The target is a DUF6883 domain-containing protein from a Solirubrobacterales bacterium.

Target sequence: MAWPPKIGELLPRAEDAYGVHEKLAGYSLNLDHPGPGKKAEGFARVLAITAEDLAHVAEVLLRGIRTTSVSRVRSAGQYGFHCEVIVPVRGLRDRADRVASVLTAWQIRHDGDPPRLITAYIVSRVE

Starting nanobody, numbered sequentially along the chain: QVQLVESGGGLVQAGGSLRLSCAASGSTSNIFMVGWYRQAPGKQRELVAVIINGYLAGYADSVEGRSTISSDNAKNTVYLQLSSLKPEDTAVYYCNAQVLRLDPDLTLENYWGQGTQVTVSS

Folding the sequences together gives this model.
């Protein structure tokens, strides 16, 4: 994959993506964090995914971005690009019959750099 | 299995508009995303626009600001509205659907239509 990132192509260096465990633990799955509390509530209510499931969710997202193409790219000027990849994620336990779409957002600062997770959250609701 | 049929292509003058339709039939309840691609002679096929779960839209830079992708769930049809058409938009436009298999790995299967020709004249 060449630079810059484009929709319809895979995230550049997706196999080297990083920051996932840290972002999930600190924000996306952290019910006690003041800023991202709504995201953690979504994961828990919709998919029954909580901080206890961090390793599982990280693996699912890292696998998903290697096979699911970029759906949005935004330039951050000289600081690189922000890329979105929307990944289907199956729920756990009493939600195992559900699948939701999780938006994952990634920063790639320079050509050749691996993507770093900025955020992850559910963008579709189970109806 | 999903079948896709594109329509709405044709000859149009520069500056004009077209609405392309992608009608889906078969097992359509598990469609995860629908994309419109195009391929001009001698070029690689490229994604033009994508709609995920029927409402989350994304666009290639080449058409952003002059295209809209939308879904009509009642008709199982996805539309691509192109405006301010340019000769460089001339291509065969293809509809792609990625269908989610509810297996343990959540495999996405691709289905393609036959394509519809868009020709933009000066």
């Amino acid at each position: 994959m060449a630079w810059p990132p484009k929709i319809g192509e895979l995230l550049p260096r997706a196999e080297d993506a990083y920051g996932v465990h840290e972002k999930l633990a600190g924000y996306s799955l952290n019910l006690d964090h003041p800023g991202p509390g709504k995201k953690a509530e979504g994961f828990a209510r919709v998919l029954a995914i909580t901080a206890e499931d961090l390793a599982h969710v990280a693996e699912v997202l890292l696998r998903g971005i290697r096979t699911t193409s970029v759906s949005r790219v935004r330039s951050a000027g000289q600081y690189g690009f922000h890329c979105e990849v929307i990944v289907p994620v199956r729920g756990l336990r009493d939600r195992a019959d559900r699948v939701a779409s999780v938006l994952t957002a990634w920063q790639i600062r320079h050509d050749g750099d691996p993507p770093r997770l900025i955020t992850a959250y559910i963008v579709s609701r189970v109806e | 299995q999903v079948q896709l049929v594109e329509s709405g292509g044709g000859l149009v003058q520069a500056g004009g508009s077209l609405r392309l339709s992608c009608a889906a039939s078969g097992s359509t309840s598990n469609i995860f995303m629908v994309g419109w691609y195009r391929q001009a002679p001698g070029k690689q096929r490229e994604l033009v626009a994508v709609i995920i779960n029927g409402y989350l839209a994304g666009y290639a830079d080449s058409v952003e600001g002059r295209s809209t992708i939308s879904s009509d769930n009642a008709k199982n049809t996805v539309y691509l509205q192109l405006s301010s058409l340019k000769p460089e938009d001339t291509a065969v436009y293809y509809c792609n659907a990625q269908v989610l298999r509810l297996d343990p790995d959540l495999t996405l299967e691709n289905y393609w239509g036959q394509g519809t020709q868009v020709t933009v004249s000066s």

All structures and binding effects here are computed by a model rather than measured.

The first mutant changes the binder's Leu102 to Pro in CDR3, where the leucine makes a backbone hydrogen bond to the target's Arg90. It underperforms in silico, so the starting design remains the incumbent, the best so far. The model cannot place this mutant reliably. Proline lacks an amide hydrogen and restricts the backbone, which may disturb the loop's approach to Arg90.

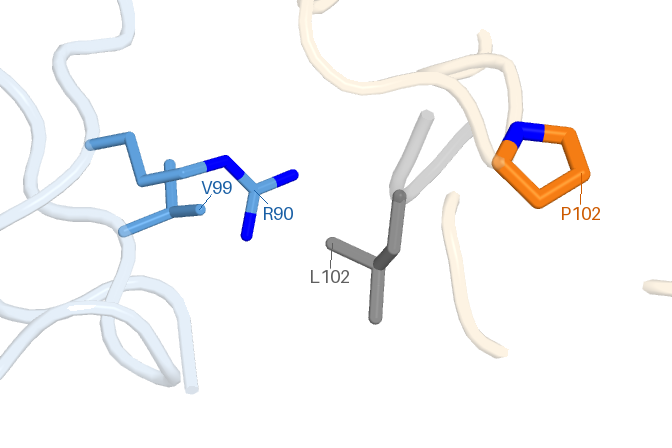
Leu102 to Pro beside target Arg90 and Val99, with the old side chain gray, the new one orange and target residues blue. Throughout, dashed lines are the polar contacts of just the one model drawn; the text follows the consensus of the predictions, so the two can differ.

Also in CDR3, Leu106 to Phe replaces a side chain nestled against the target's Pro88, Val89, Arg90 and Val99. Computed binding goes down sharply. No dependable bound structure emerges, perhaps because the rigid aromatic ring is too large for this patch.

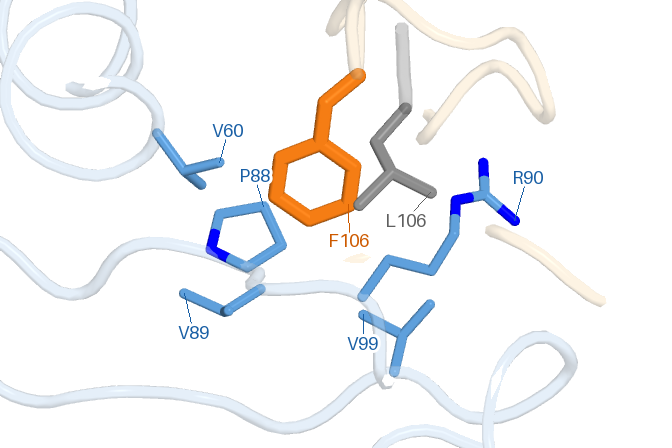
Leu106 to Phe, with target Pro88, Val89, Arg90 and Val99.

In CDR2, Leu56 to Ala trims a residue that lies against the target's Ile86 and Val123. This mutant is predicted to bind more tightly and becomes the incumbent. Ala56 trades those contacts for a backbone hydrogen bond to target Arg72, while target Ser101 loses its hydrogen bond with binder Asn53 and meets binder Phe32. A smaller side chain probably lets the loop settle differently.

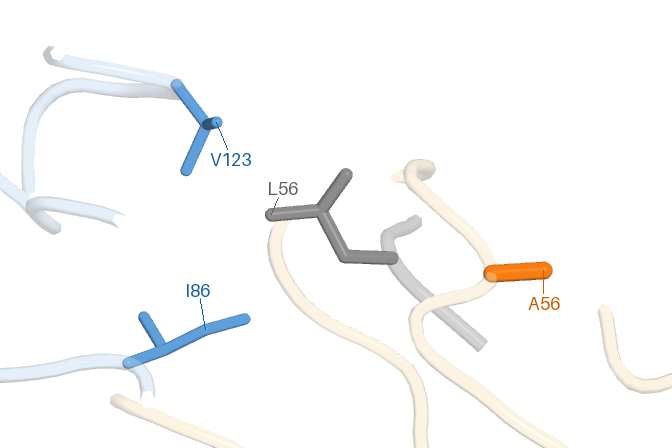
Leu56 to Ala, with target Ile86 and Val123.

Leu106 to Ile returns to the CDR3 residue covering the target's Pro88, Val89, Arg90 and Val99. The mutant outperforms the incumbent in silico, and the edit is kept. Isoleucine touches the same partners. Nearby, binder Leu102 now leans on Arg90, although binder Asp103 loses its backbone hydrogen bond there and binder Leu100 leaves Pro88. The patch seems to suit an aliphatic group of this size, with isoleucine's branching the better fit.

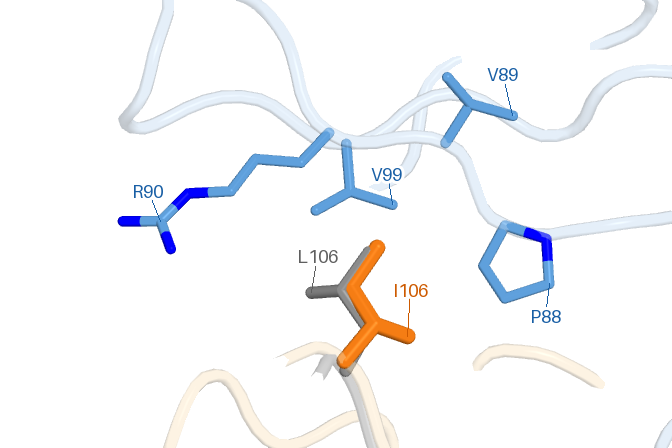
Leu106 to Ile among target Pro88, Val89, Arg90 and Val99.

Further along CDR3, Leu108 to Phe alters a contact with the target's Pro88. The edit is predicted to be harmful and is dropped. Phenylalanine still rests on Pro88, so the contacts do not explain the difference.

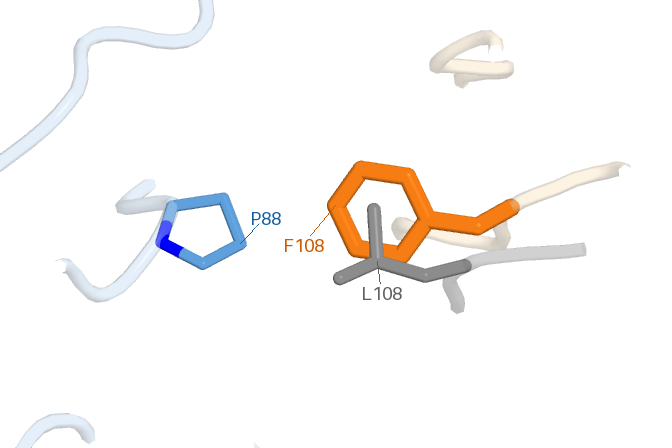
Leu108 to Phe next to target Pro88.

Ile52 to Pro changes a CDR2 residue that sits against the target's Ile86. Computed binding goes up substantially, making this the new incumbent. Proline keeps the Ile86 contact, and the gains appear elsewhere: binder Tyr55 now touches and hydrogen-bonds to target Glu84, and binder Leu100 reaches target Val126. Proline's compact ring may hold CDR2 in a shape that presents Tyr55 well.

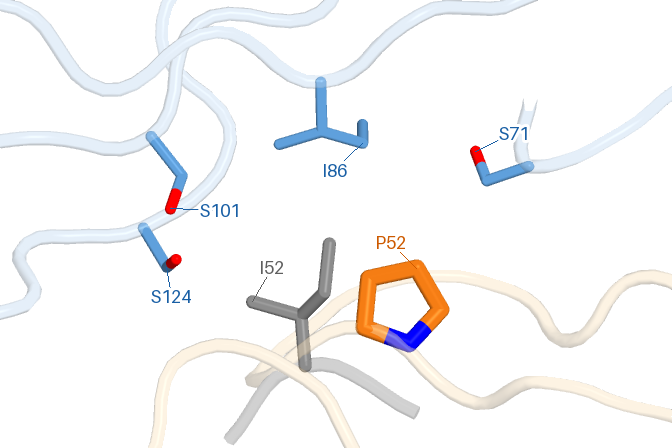
Ile52 to Pro, with target Ser71, Ile86, Ser101 and Ser124.

In CDR1, Phe32 to Asp swaps out a ring that contacts the target's Ile86 and Pro88. The mutant is predicted to bind far more weakly and is set aside. Its position on the target becomes uncertain. Aspartate probably covers these nonpolar residues poorly, and its charge is costly to remove from water.

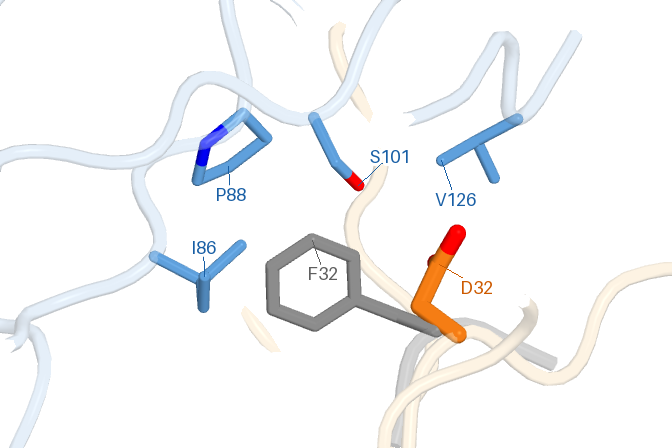
Phe32 to Asp, laid onto the earlier design's pose, with target Ile86, Pro88, Ser101 and Val126.

Leu100 to Thr edits the CDR3 residue touching the target's Val99 and Val126. The change is predicted to be harmless, but with no clear gain the incumbent stays. Threonine keeps both valine contacts, plausibly through its methyl group. Binder Phe32 and Met33 pick up target Val87 and Ser71, respectively, and binder Asn53 exchanges its backbone hydrogen bond to target Ser124 for another bond to the same residue.

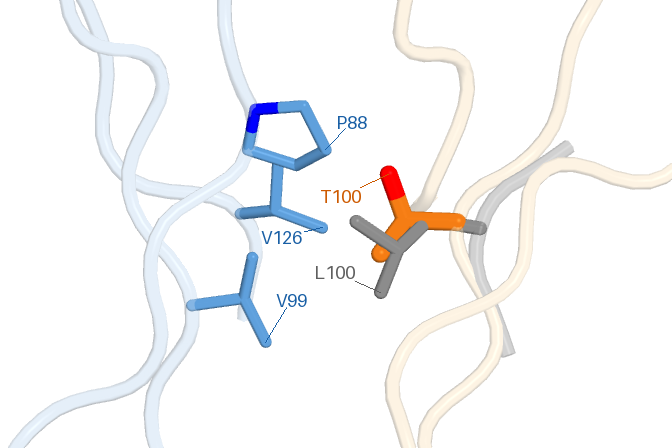
Leu100 to Thr, with target Pro88, Val99 and Val126.

The next mutant takes the same Leu100 to Asp, again beside the target's Val99 and Val126. It underperforms badly in silico and is discarded. The model finds no convincing way to seat it. These valines apparently tolerate a small neutral neighbor like threonine much better than a charged carboxylate.

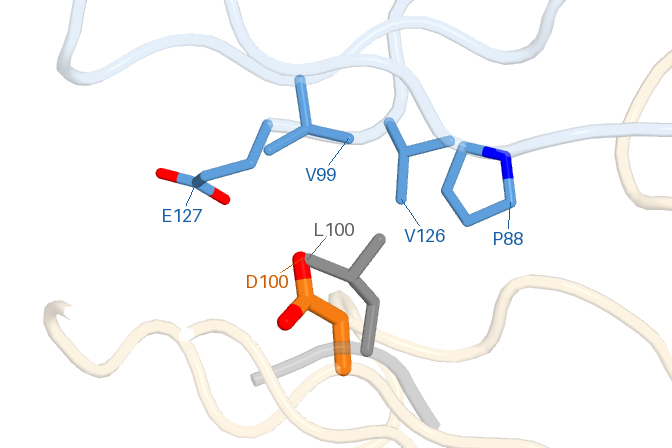
Leu100 to Asp, laid onto the earlier design's pose, with target Pro88, Val99, Val126 and Glu127.

Gly58 to Asn adds a side chain where CDR2 only grazes the target's Ile7, Ser71 and Arg72. The edit is expected to hurt, so glycine stays. Asparagine contacts and hydrogen-bonds to both Arg72 and Ser71, the latter at its backbone, and binder Leu108 meets target Pro88. However, the binder's Met33, Tyr55 and Leu102 lose packing against the target's Ile86, Glu84 and Asp97, respectively. Making room for a side chain may shift the wider interface.

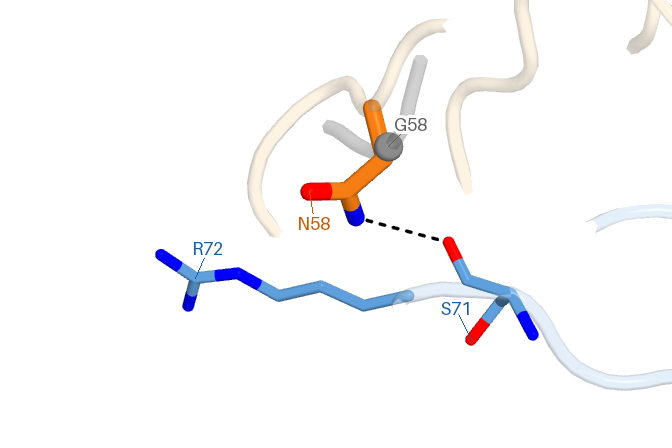
Gly58 to Asn beside target Ser71 and Arg72.

Next door, Tyr59 to Leu changes a CDR2 residue in faint contact with the target's Ile7. Computed binding is essentially unchanged, and the incumbent holds. Leucine brushes Ile7 just as lightly, suggesting that the aromatic ring itself contributes little.

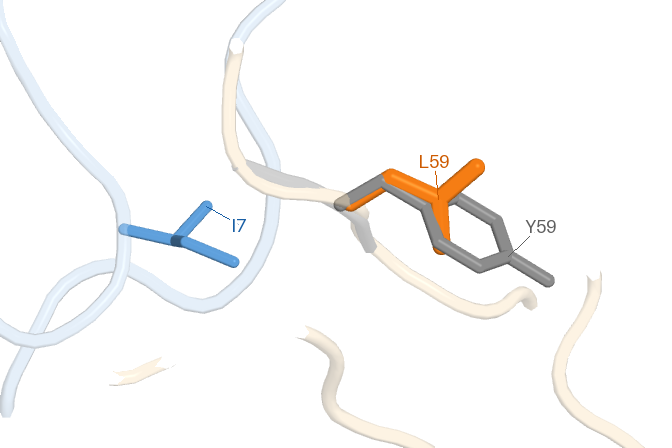
Tyr59 to Leu near target Ile7.

Gly58 to Met puts a long, nonpolar side chain at the spot that skims the target's Ile7, Ser71 and Arg72. Much weaker binding is predicted, and the edit is not kept. The nanobody adopts a different pose, with its Met58 against target Pro88. The original arrangement likely has no room for methionine.

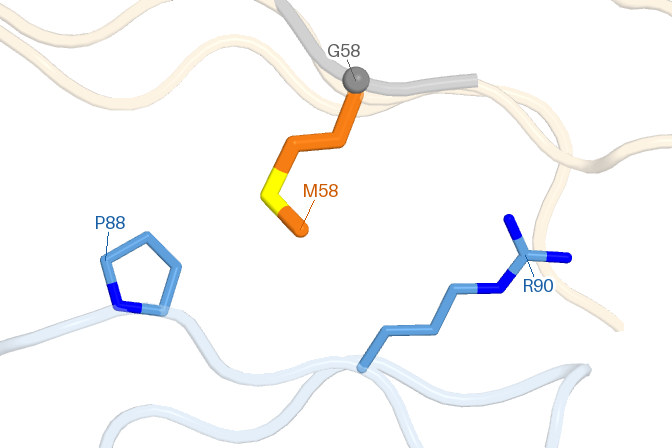
Gly58 to Met, with the old binder laid onto the new pose near target Pro88 and Arg90.

Gly58 to Asp brings a negative charge to those same light contacts with the target's Ile7, Ser71 and Arg72. Computed binding goes down, leaving the incumbent in place. Aspartate presses against Ile7 and Arg72, hydrogen-bonds to the backbone of target Val73 and forms a salt bridge with target Arg74. Binder Leu108 gains target Pro88, but binder Met33 and Ala60 part from target Ile86 and Ile7, respectively. As with asparagine, attractive local bonds seem to come at the expense of overall fit.

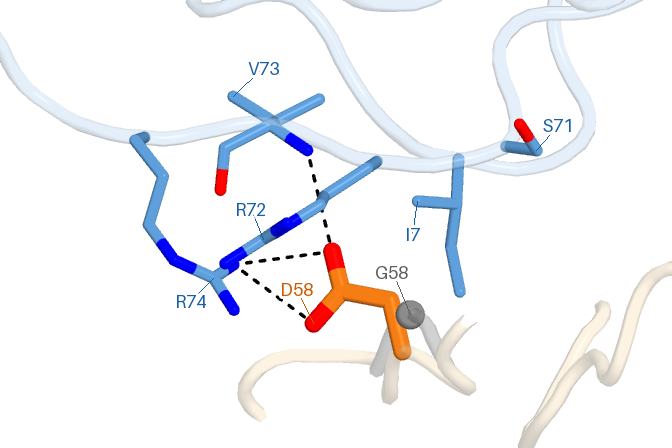
Gly58 to Asp, with target Ile7, Ser71, Arg72, Val73 and Arg74.

Ala56 to Gly removes the methyl group from a CDR2 residue that by now only brushes the target's Arg72. The mutant performs about the same in silico, so alanine is retained. Glycine keeps that slight contact, and binder Ala57 gains a backbone hydrogen bond to Arg72. Either small residue appears to suit this position.

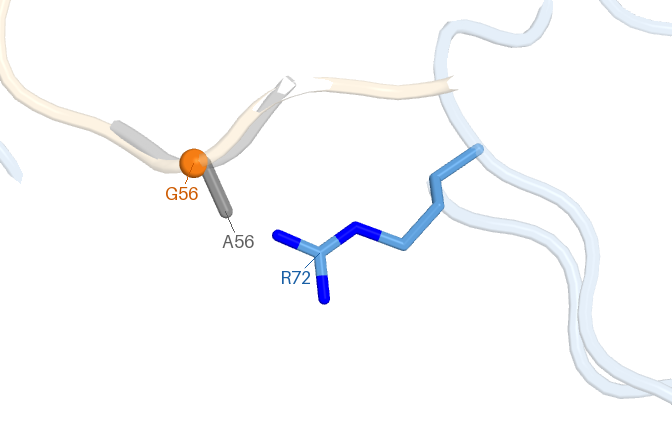
Ala56 to Gly beside target Arg72.

Pro52 to Leu revisits the CDR2 residue resting on the target's Ile86. This edit is predicted to be very harmful, and proline stays. Leucine touches Ile86 and also target Ser101, but binder Asn53 loses its backbone hydrogen bond to target Ser124, and binder Tyr55 lets go of target Glu84. That supports the idea that proline beats both leucine and isoleucine by positioning its neighbors.

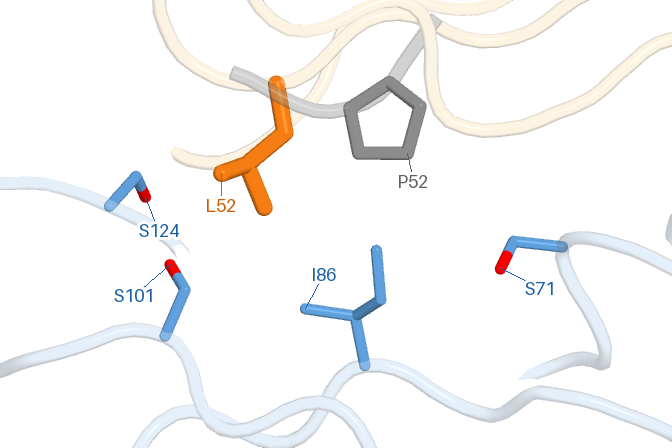
Pro52 to Leu, with target Ser71, Ile86, Ser101 and Ser124.

Tyr59 to Arg places a positive charge where CDR2 just reaches the target's Ile7. It is expected to hurt considerably and is not adopted. Arginine makes only glancing contact with target Arg72, which gains a salt bridge to binder Asp61, and binder Pro52 meets target Val123. Meanwhile, binder Tyr55 loses its hold on target Glu84 and Ile86. Since leucine is tolerated here, the likely cause is a rearrangement brought on by arginine rather than the missing ring.

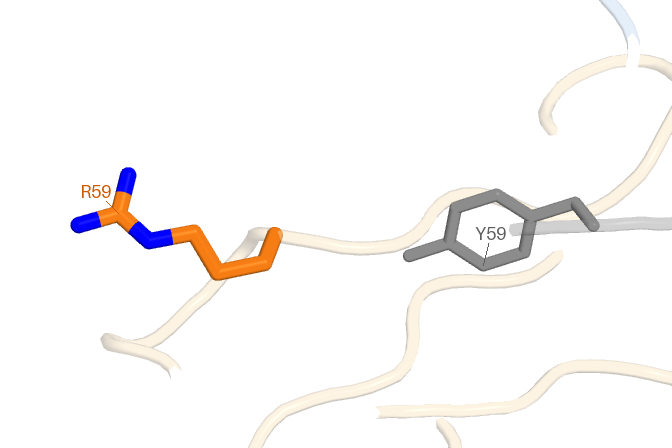
Tyr59 to Arg, with the old binder laid onto the new pose and no target residue close enough to draw.

The best design overall combines Ile52 to Pro, Leu56 to Ala and Leu106 to Ile. Its interface is confidently modelled, and it is predicted to bind far more tightly than the starting nanobody.

Final sequence: QVQLVESGGGLVQAGGSLRLSCAASGSTSNIFMVGWYRQAPGKQRELVAVIPNGYAAGYADSVEGRSTISSDNAKNTVYLQLSSLKPEDTAVYYCNAQVLRLDPDITLENYWGQGTQVTVSS

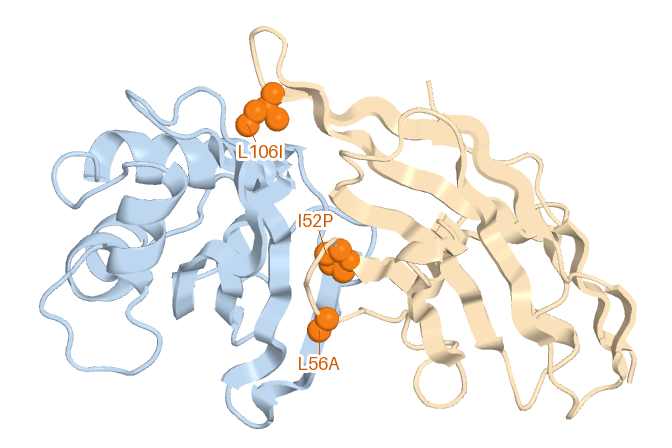
The final complex, with the target pale blue, the binder pale orange and the side chains that differ from the start as orange spheres.

The predictions favor a binder that covers the target's exposed strands with nonpolar side chains of well-matched size. Binder Phe32 lies over target Ile86 and Pro88, Leu100 meets target Val99 and Val126, and Ile106 fits against target Pro88, Val89, Arg90 and Val99. Threonine is acceptable at binder position 100. Around this core, CDR3 makes a backbone hydrogen bond to target Arg90, and the framework's Leu47 and Ala60 cover target Ile7.

In CDR2, the predictions favor proline at 52, a small residue at 56 and glycine at 58, with tyrosine or leucine at 59. This combination appears to let binder Asn53 bond to target Ser124, and binder Tyr55 bond to target Glu84 while lying across Ile86, Leu103 and Val123.

The binder edits they disfavor are aspartate at 32 or 100, phenylalanine at 106 or 108, proline at 102, leucine at 52, arginine at 59 and every side chain tried at 58. Against this target, a new hydrogen bond or salt bridge is not expected to help if it costs packing elsewhere.